User: What is the target?

Model: It is a DUF2513 domain-containing protein from Enterobacteriaceae, and the binder is a helical minibinder of 63 residues.

User: The target sequence is: MSQKNIDRFDEIAGRVFADLYSTFPQPRLLKLVEYVKEEPPQPNFIDNWAKREAGCNFAADTVAWLKEAGFITAGKRTDNGIPNAILTPKGLECLKLTPNSLTASAGKQLSEAAKNGSIELLKGITNQVLSVGVAIACHKIGLS
The starting binder is: HSMSPEELAEKILKLFREARKASGPERKRLQAEIVRLFKELEKKDPEMFKEAEKELEEIEASQ

The two are predicted to dock like this:
Amino acid sequence: MSQKNIDRFDEIAGRVFADLYSTFPQPRLLKLVEYVKEEPPQPNFIDNWAKREAGCNFAADTVAWLKEAGFITAGKRTDNGIPNAILTPKGLECLKLTPNSLTASAGKQLSEAAKNGSIELLKGITNQVLSVGVAIACHKIGLS
Amino acid sequence: HSMSPEELAEKILKLFREARKASGPERKRLQAEIVRLFKELEKKDPEMFKEAEKELEEIEASQ
């Protein structure tokens, strides 16, 4: 079943946030293969390889965007994934907030949703986290 | 002029090693070229295609 890019992005970003929040302040390796959607095997090695690499590339693009948007810092991609990933002050601030619709911080709720496999909850909380990050940026440049 | 099966297999391995070190659009471009060359090799020399496929599979398994 094909998933829209924005939905896949939200799912991966939420899992990344959950992983980094759960071990903060320890930098960690983001193993890109862990964010790849499970798909039926292809008939031969090269087609399976191409599918897996496309999934890993999408996850890498997601992480790169989170880095450029100021939510995380991380090293260069390696064969094993993206090393030394950690939340920035902006990222941590967004994840510590408790939006009115939640009973706990966004980071805690993402961690529990990731553990439970609650993908729709992951995506919903991720949208709130990213929206908070945009609101923080707008406030700091005096848009009022 | 088109490449021989031996030249195709050699280039596939070179690009594979380069792609493992690349990221972003460069990595995607190299990976697409690898797939294209593999399909050309399959048409030209199915036996060498199977050997190259096995070799890449072994490299991938050593990660």
Where is the site?

Model: It covers a largely helical stretch of the target from Asn44 to Asp61, including Phe45, Ile46, Trp49 and Glu53, and a loop from Lys76 to Asp79. All structures and binding changes here are computed, not measured.

User: Each candidate is compared with the reference, the best design so far. True or false: Gln31Ile would outperform the starting binder.

Model: False, it is predicted to do far worse. The binder's Gln31, on helix 2, lies against the target's Trp49 and Glu53 and hydrogen-bonds to Glu53 and Asn57. Isoleucine yields no reliable pose, perhaps because its branched, nonpolar side chain suits those polar partners poorly.

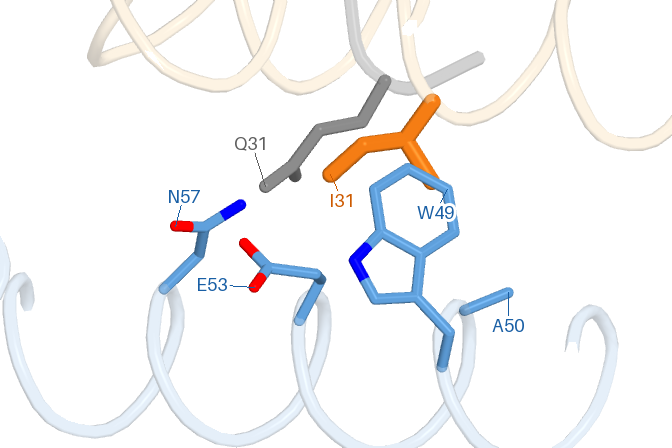
Gln31Ile near the target's Trp49, Ala50, Glu53 and Asn57, with the old side chain gray, the new one orange and target residues blue. Dashes in these pictures mark polar contacts in a single prediction; some don't hold up in repeat predictions, and the text doesn't count them.

User: True or false: with Gln31Ser, the binder no longer binds as well as the reference.

Model: True, it is predicted to bind less well. Serine still touches the target's Trp49 and hydrogen-bonds to its Glu53, but loses the bond to Asn57, probably for lack of reach.

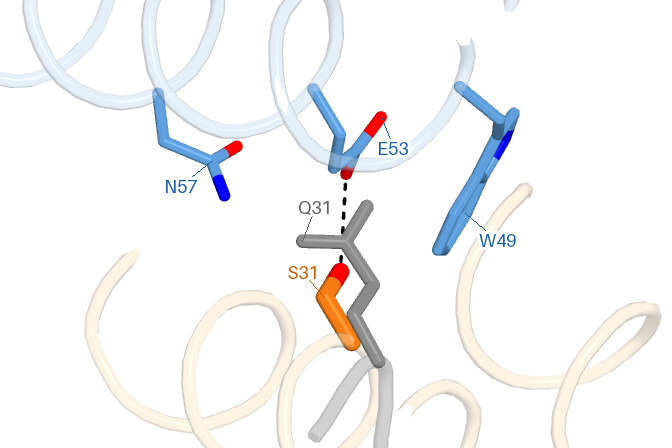
Gln31Ser with the target's Trp49, Glu53 and Asn57.

User: Summarise the consequence of Arg27Gln.

Model: Greatly reduced binding is predicted. The binder's Arg27, on helix 2, forms a salt bridge with the target's Glu53 and rests against its Arg77 despite their like charges. With neutral glutamine, no dependable pose emerges, suggesting that the long, positive side chain is an anchor.

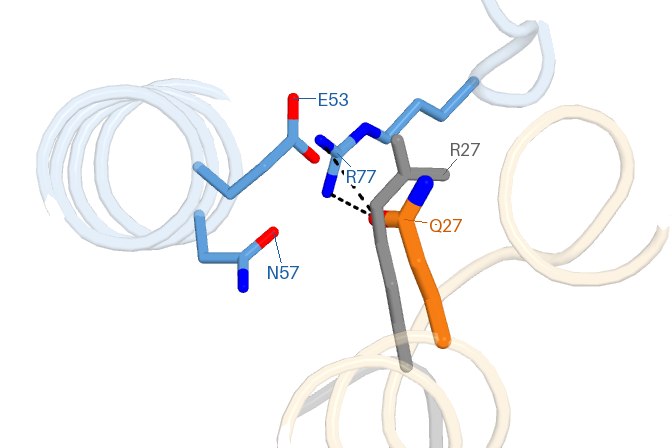
Arg27Gln with the target's Glu53, Asn57 and Arg77.

User: What is the impact of Glu60Arg?

Model: Predicted binding strength decreases. The binder's Glu60, on helix 3, touches the target's Phe45 and Trp49 and pairs with its Arg52. Arginine gives up those contacts and places a positive charge near Arg52, a likely penalty in this pose.

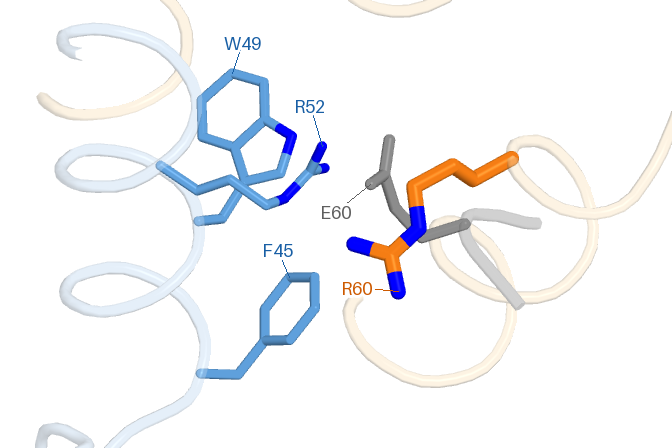
Glu60Arg with the target's Phe45, Trp49 and Arg52.

User: Is Ser23Trp bad news for binding?

Model: Yes, modelled binding suffers. Ser23, in a binder loop, only grazes the target's Arg77. Tryptophan lies against Arg77 and Thr78, but the binder's Arg20 stops nestling against the target's Asp79, so the added bulk may disturb the neighbouring fit.

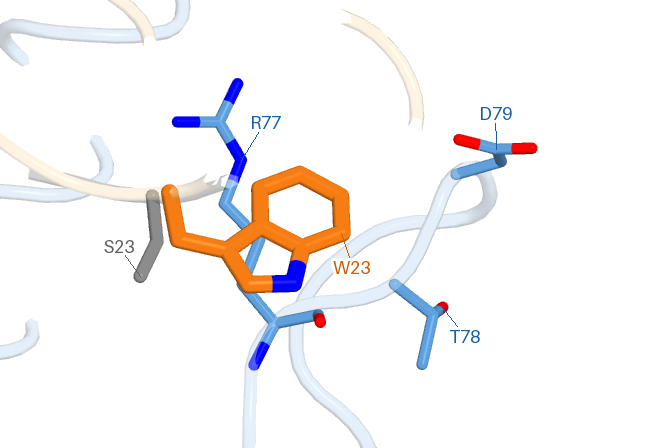
Ser23Trp with the target's Arg77, Thr78 and Asp79.

User: Will the target be bound less tightly after Phe38Leu?

Model: Yes, less tightly, according to the prediction. Either side chain at this helix 2 position meets the target's Ile46, and with leucine the binder's Val35 and Phe49 even add contacts. The contacts leave the decline unexplained, though the larger ring may cover Ile46 better.

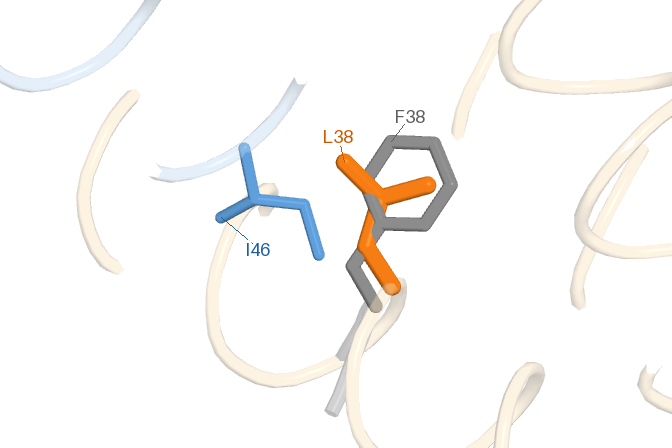
Phe38Leu with the target's Ile46.

User: True or false: Arg20Trp would outperform the reference.

Model: False, it is expected to underperform. The binder's Arg20, on helix 1, leans on the target's Asp79 and forms a salt bridge with it. Tryptophan hardly reaches Asp79, and a rigid, neutral ring is probably a poor partner for that carboxylate.

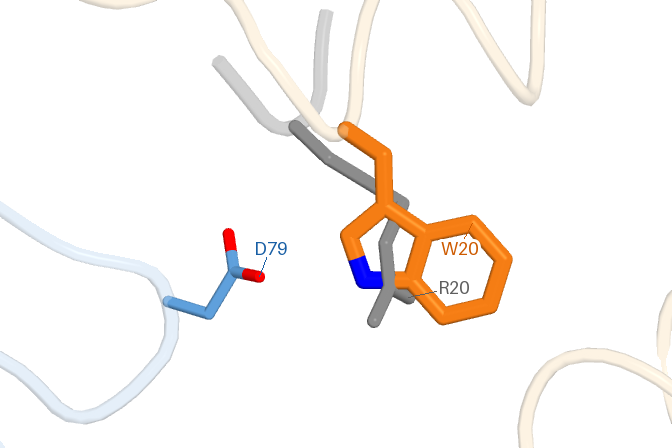
Arg20Trp with the target's Asp79.

User: True or false: with Leu56Lys, the binder no longer binds as well.

Model: False, predicted binding is about the same. This helix 3 position switches from the target's Phe45 to its Trp49. The binder's Glu53 and Glu57 lose interactions with Phe45, while its Val35, Phe38 and Lys39 gain hydrophobic neighbours. These shifts seem to cancel, and the reference is still the starting binder.

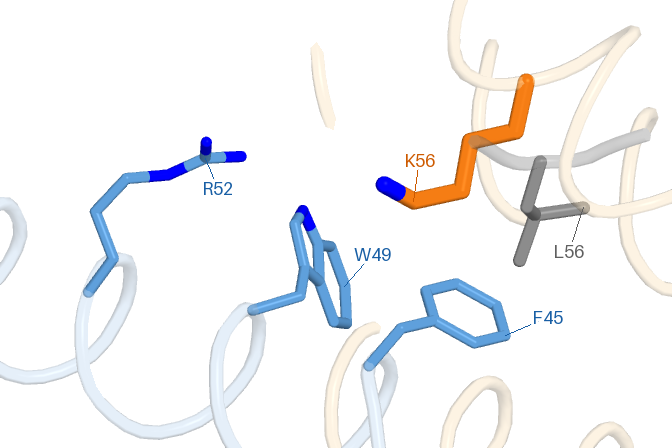
Leu56Lys with the target's Phe45, Trp49 and Arg52.

User: Summarise the consequence of Ile34Phe.

Model: Reduced binding is predicted. The binder's Ile34, on helix 2, sits against the target's Trp49. Phenylalanine reaches Ile46 as well, so contact is not lacking. The ring may simply be too bulky here.

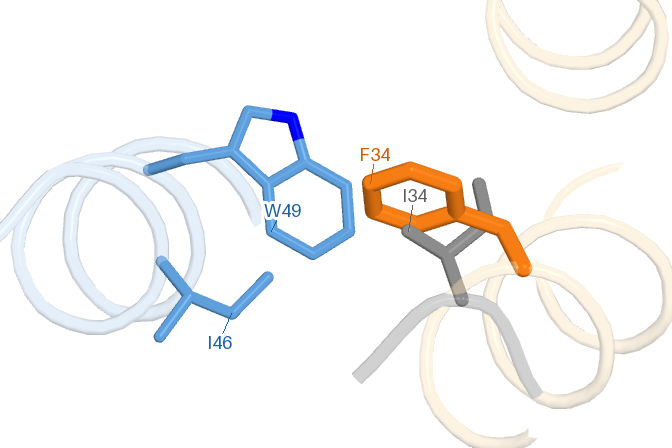
Ile34Phe with the target's Ile46 and Trp49.

User: What is the impact of Ala19His?

Model: Predicted binding strength increases, and this candidate becomes the reference. Ala19, on the binder's helix 1, makes no lasting target contact. Histidine lies against the target's Trp49 and hydrogen-bonds to its Glu53, so a polar ring plausibly suits this aromatic and acidic pair. The binder's Gln31 moves its hydrogen bond from that glutamate to the target's Ala50 backbone, and its Arg27 gains a salt bridge with Asp79.

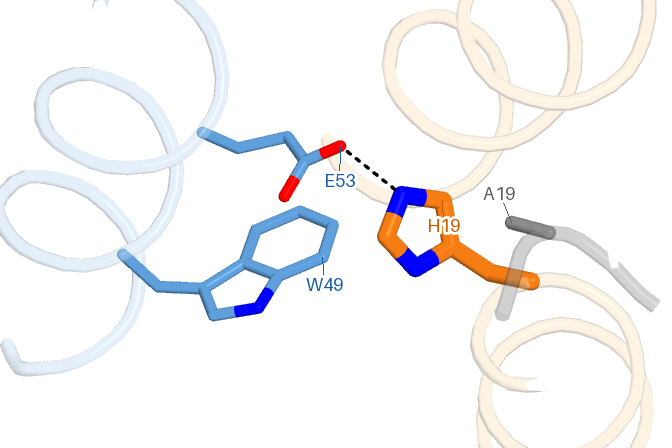
Ala19His with the target's Trp49 and Glu53.

User: Is Ile34Tyr bad news?

Model: Yes, predicted binding suffers badly. Isoleucine touches the target's Trp49, whereas tyrosine gives no trustworthy pose. As with phenylalanine, crowding is plausible, and the hydroxyl may be awkward in these hydrophobic surroundings.

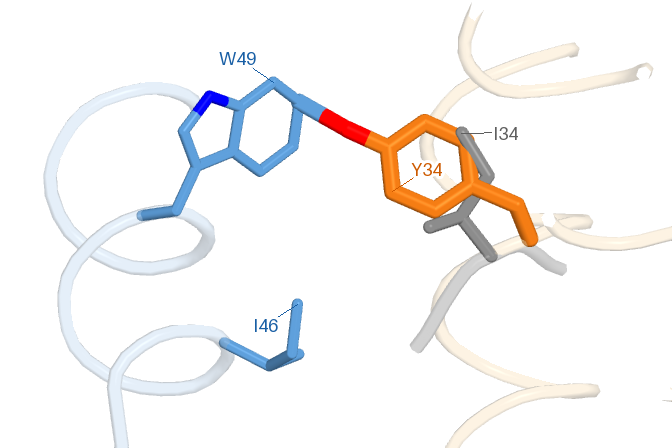
Ile34Tyr with the target's Ile46 and Trp49.

User: Will the target be bound less tightly after the binder edit Glu53Asp?

Model: No, more tightly in the prediction, so Asp53 joins His19 in the reference. Both acids, on helix 3, hydrogen-bond to the backbone of the target's Phe45 and Ile46 and touch Asn44 and Phe45. Aspartate no longer presses on Ile46, and the binder's Phe16 now meets Phe45. The shorter side chain may hold the same bonds in a snugger fit.

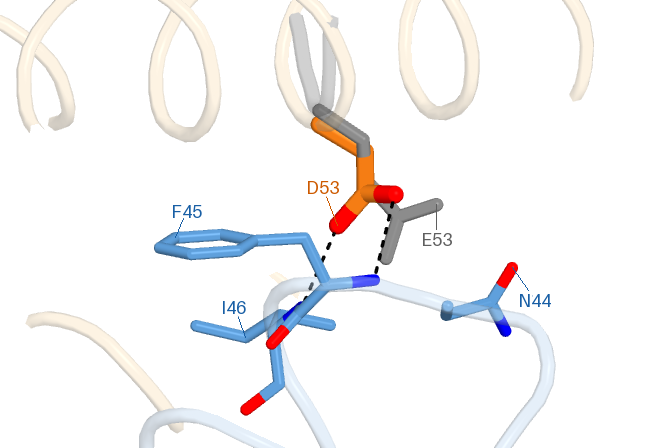
The binder's Glu53Asp with the target's Asn44, Phe45 and Ile46.

User: True or false: Glu57Lys would outperform the reference.

Model: False, the two are predicted to roughly tie, and the edit is not kept. Either residue at this helix 3 position rests on the target's Phe45, probably through its carbon chain, whatever the charge.

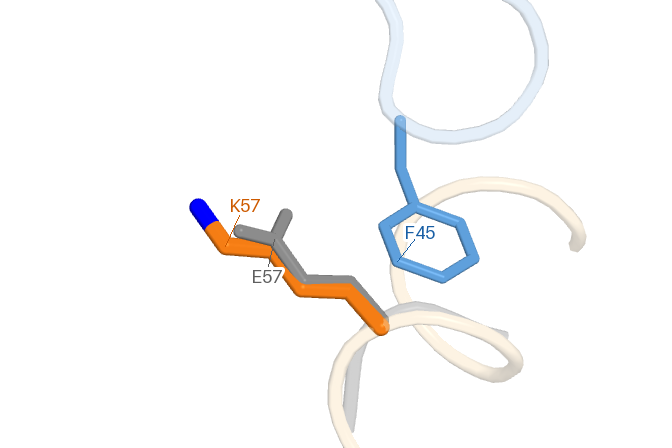
Glu57Lys with the target's Phe45.

User: True or false: with Arg20Lys, the binder no longer binds as well.

Model: False, it is expected to bind about as well, and Arg20 stays. In this reference, arginine touches the target's Asp79 without a salt bridge. Lysine, also long and positive, keeps that contact.

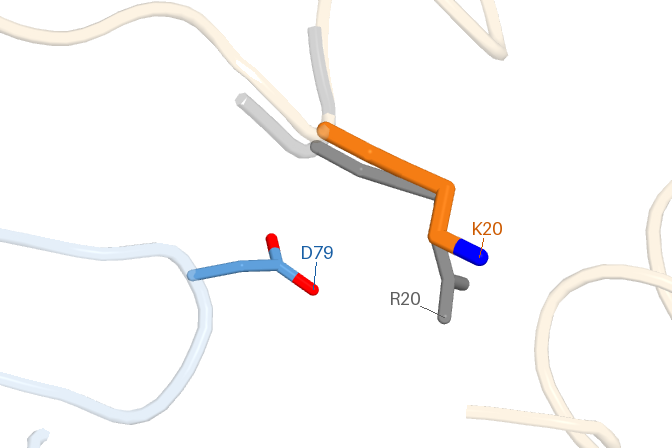
Arg20Lys with the target's Asp79.

User: Summarise the consequence of Arg20Asn.

Model: Reduced binding is predicted. Asparagine only brushes the target's Asp79. Taken with tryptophan and lysine, this suggests that the binder's position 20 needs a long, flexible, positive side chain.

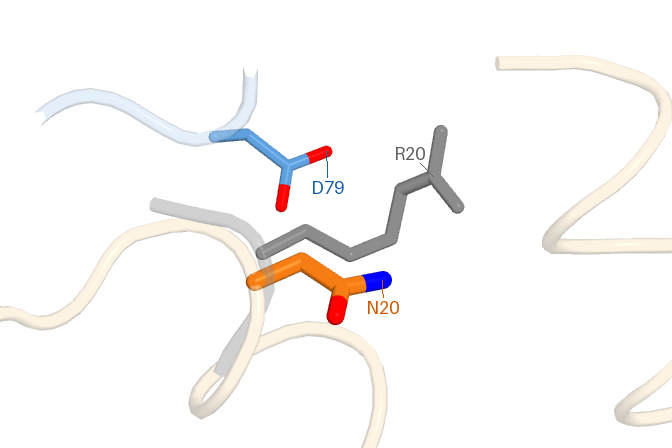
Arg20Asn with the target's Asp79.

User: What is the impact of Glu60Arg on the current reference?

Model: Predicted binding strength is essentially unaffected, and Glu60 stays. The salt bridge with the target's Arg52 goes, but this time arginine keeps touching Phe45 and avoids a close approach to Arg52. That may explain the difference from before, and suggests that the bridge itself is dispensable here.

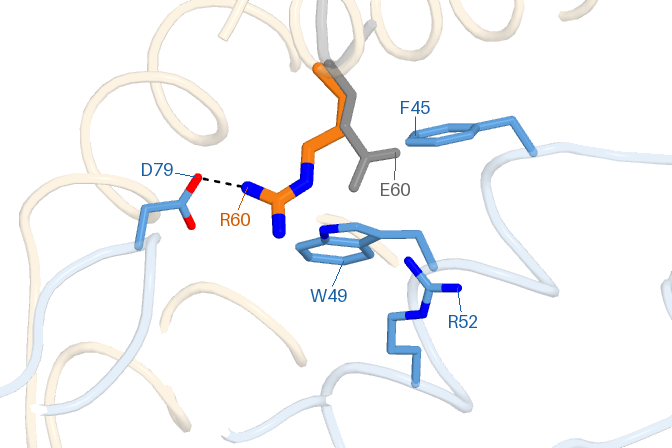
Glu60Arg with the target's Phe45, Trp49, Arg52 and Asp79.

User: Is Gln31Tyr bad news?

Model: No, predicted binding rises, and this candidate becomes the reference. Tyrosine gives up the hydrogen bond to the target's Asn57 but keeps the one to the Ala50 backbone, and spreads across Trp49, Ala50, Glu53 and Ala54. The binder's Gly24 also gains a backbone-to-backbone hydrogen bond with the target's Arg77, while its Arg27 settles against Thr78 and Asp79. Broad coverage with a polar tip probably suits this helical face.

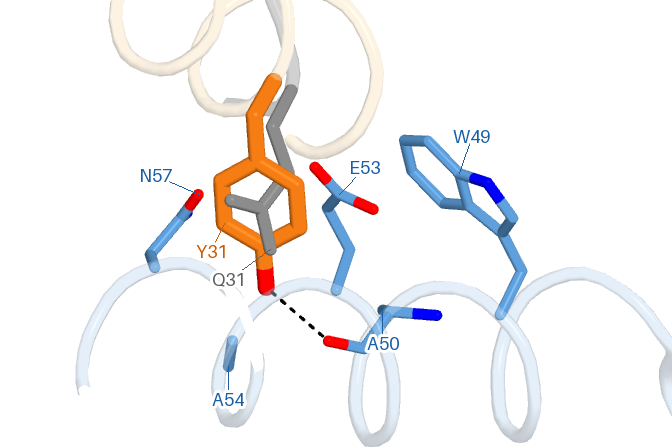
Gln31Tyr with the target's Trp49, Ala50, Glu53, Ala54 and Asn57.

User: Will the target be bound less tightly after Lys11Glu?

Model: No, about equally tightly in the prediction, so Lys11 stays. Neither side chain at this helix 1 position makes a persistent target contact, which probably explains why reversing the charge matters little.

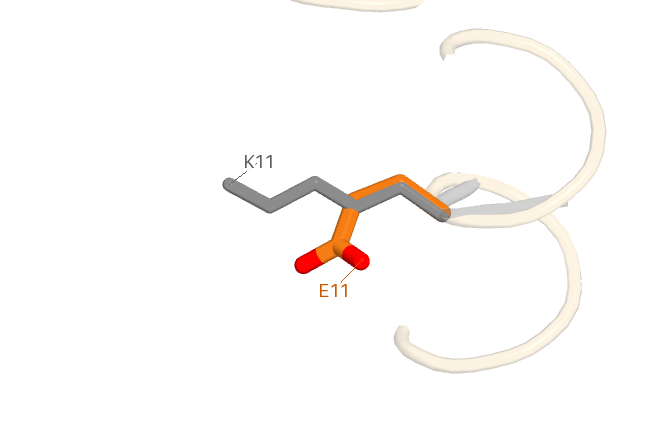
Lys11Glu, with no target residue close enough to be drawn.

User: True or false: Tyr31Val would outperform the reference.

Model: False, it is predicted to underperform, so Tyr31 stays. Valine still touches the target's Trp49 and Glu53 but loses Ala50 and Ala54. The binder's His19 and Gly24 also lose their hydrogen bonds to the target, and a regained salt bridge from its Arg20 to Asp79 does not appear to compensate. As with isoleucine and serine, reach seems to be lacking.

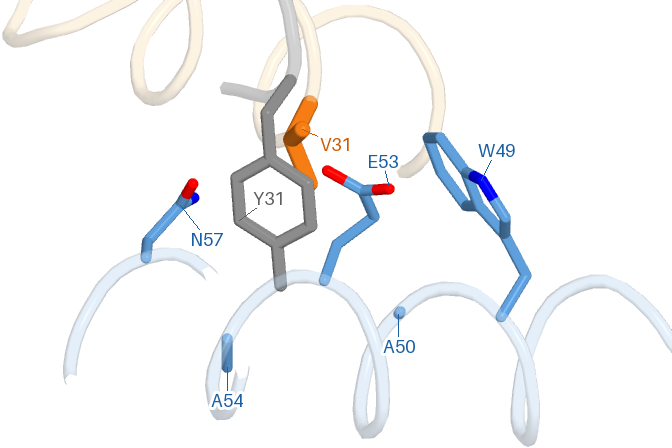
Tyr31Val with the target's Trp49, Ala50, Glu53, Ala54 and Asn57.

User: Which design is best overall?

Model: The one carrying Ala19His, Glu53Asp and Gln31Tyr. It is predicted to bind far better than the starting binder, with a confidently modelled interface.

Its sequence is: HSMSPEELAEKILKLFREHRKASGPERKRLYAEIVRLFKELEKKDPEMFKEADKELEEIEASQ

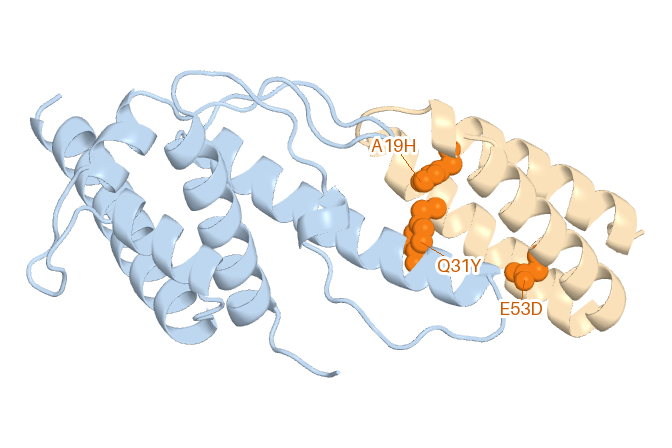
The whole final complex, with the target pale blue, the binder pale orange and the side chains that differ from the start as orange spheres.

User: What does this target want from a binder?

Model: The predictions favor surrounding the target's Trp49 and Glu53 with side chains that both pack and hydrogen-bond: histidine at binder position 19 and tyrosine at 31. They favor arginine at 27, bridging the target's Glu53 and Asp79, and arginine or lysine at 20.

Around the target's Phe45, Ile46 and Trp49, they favor isoleucine at binder position 34, phenylalanine at 38, and aspartate at 53 to bond with the backbone. The binder's Phe16 and Phe49 add hydrophobic cover and its Lys28 pairs with the target's Asp61, though none of these is tested by an edit.

Binder positions 11, 56 and 57 tolerate the charge changes tried, while arginine at 60 is neutral at best. The predictions disfavor aromatic rings at 34, tryptophan at 20 or 23, asparagine at 20, leucine at 38, short or branched aliphatic side chains at 31, and neutral glutamine at 27.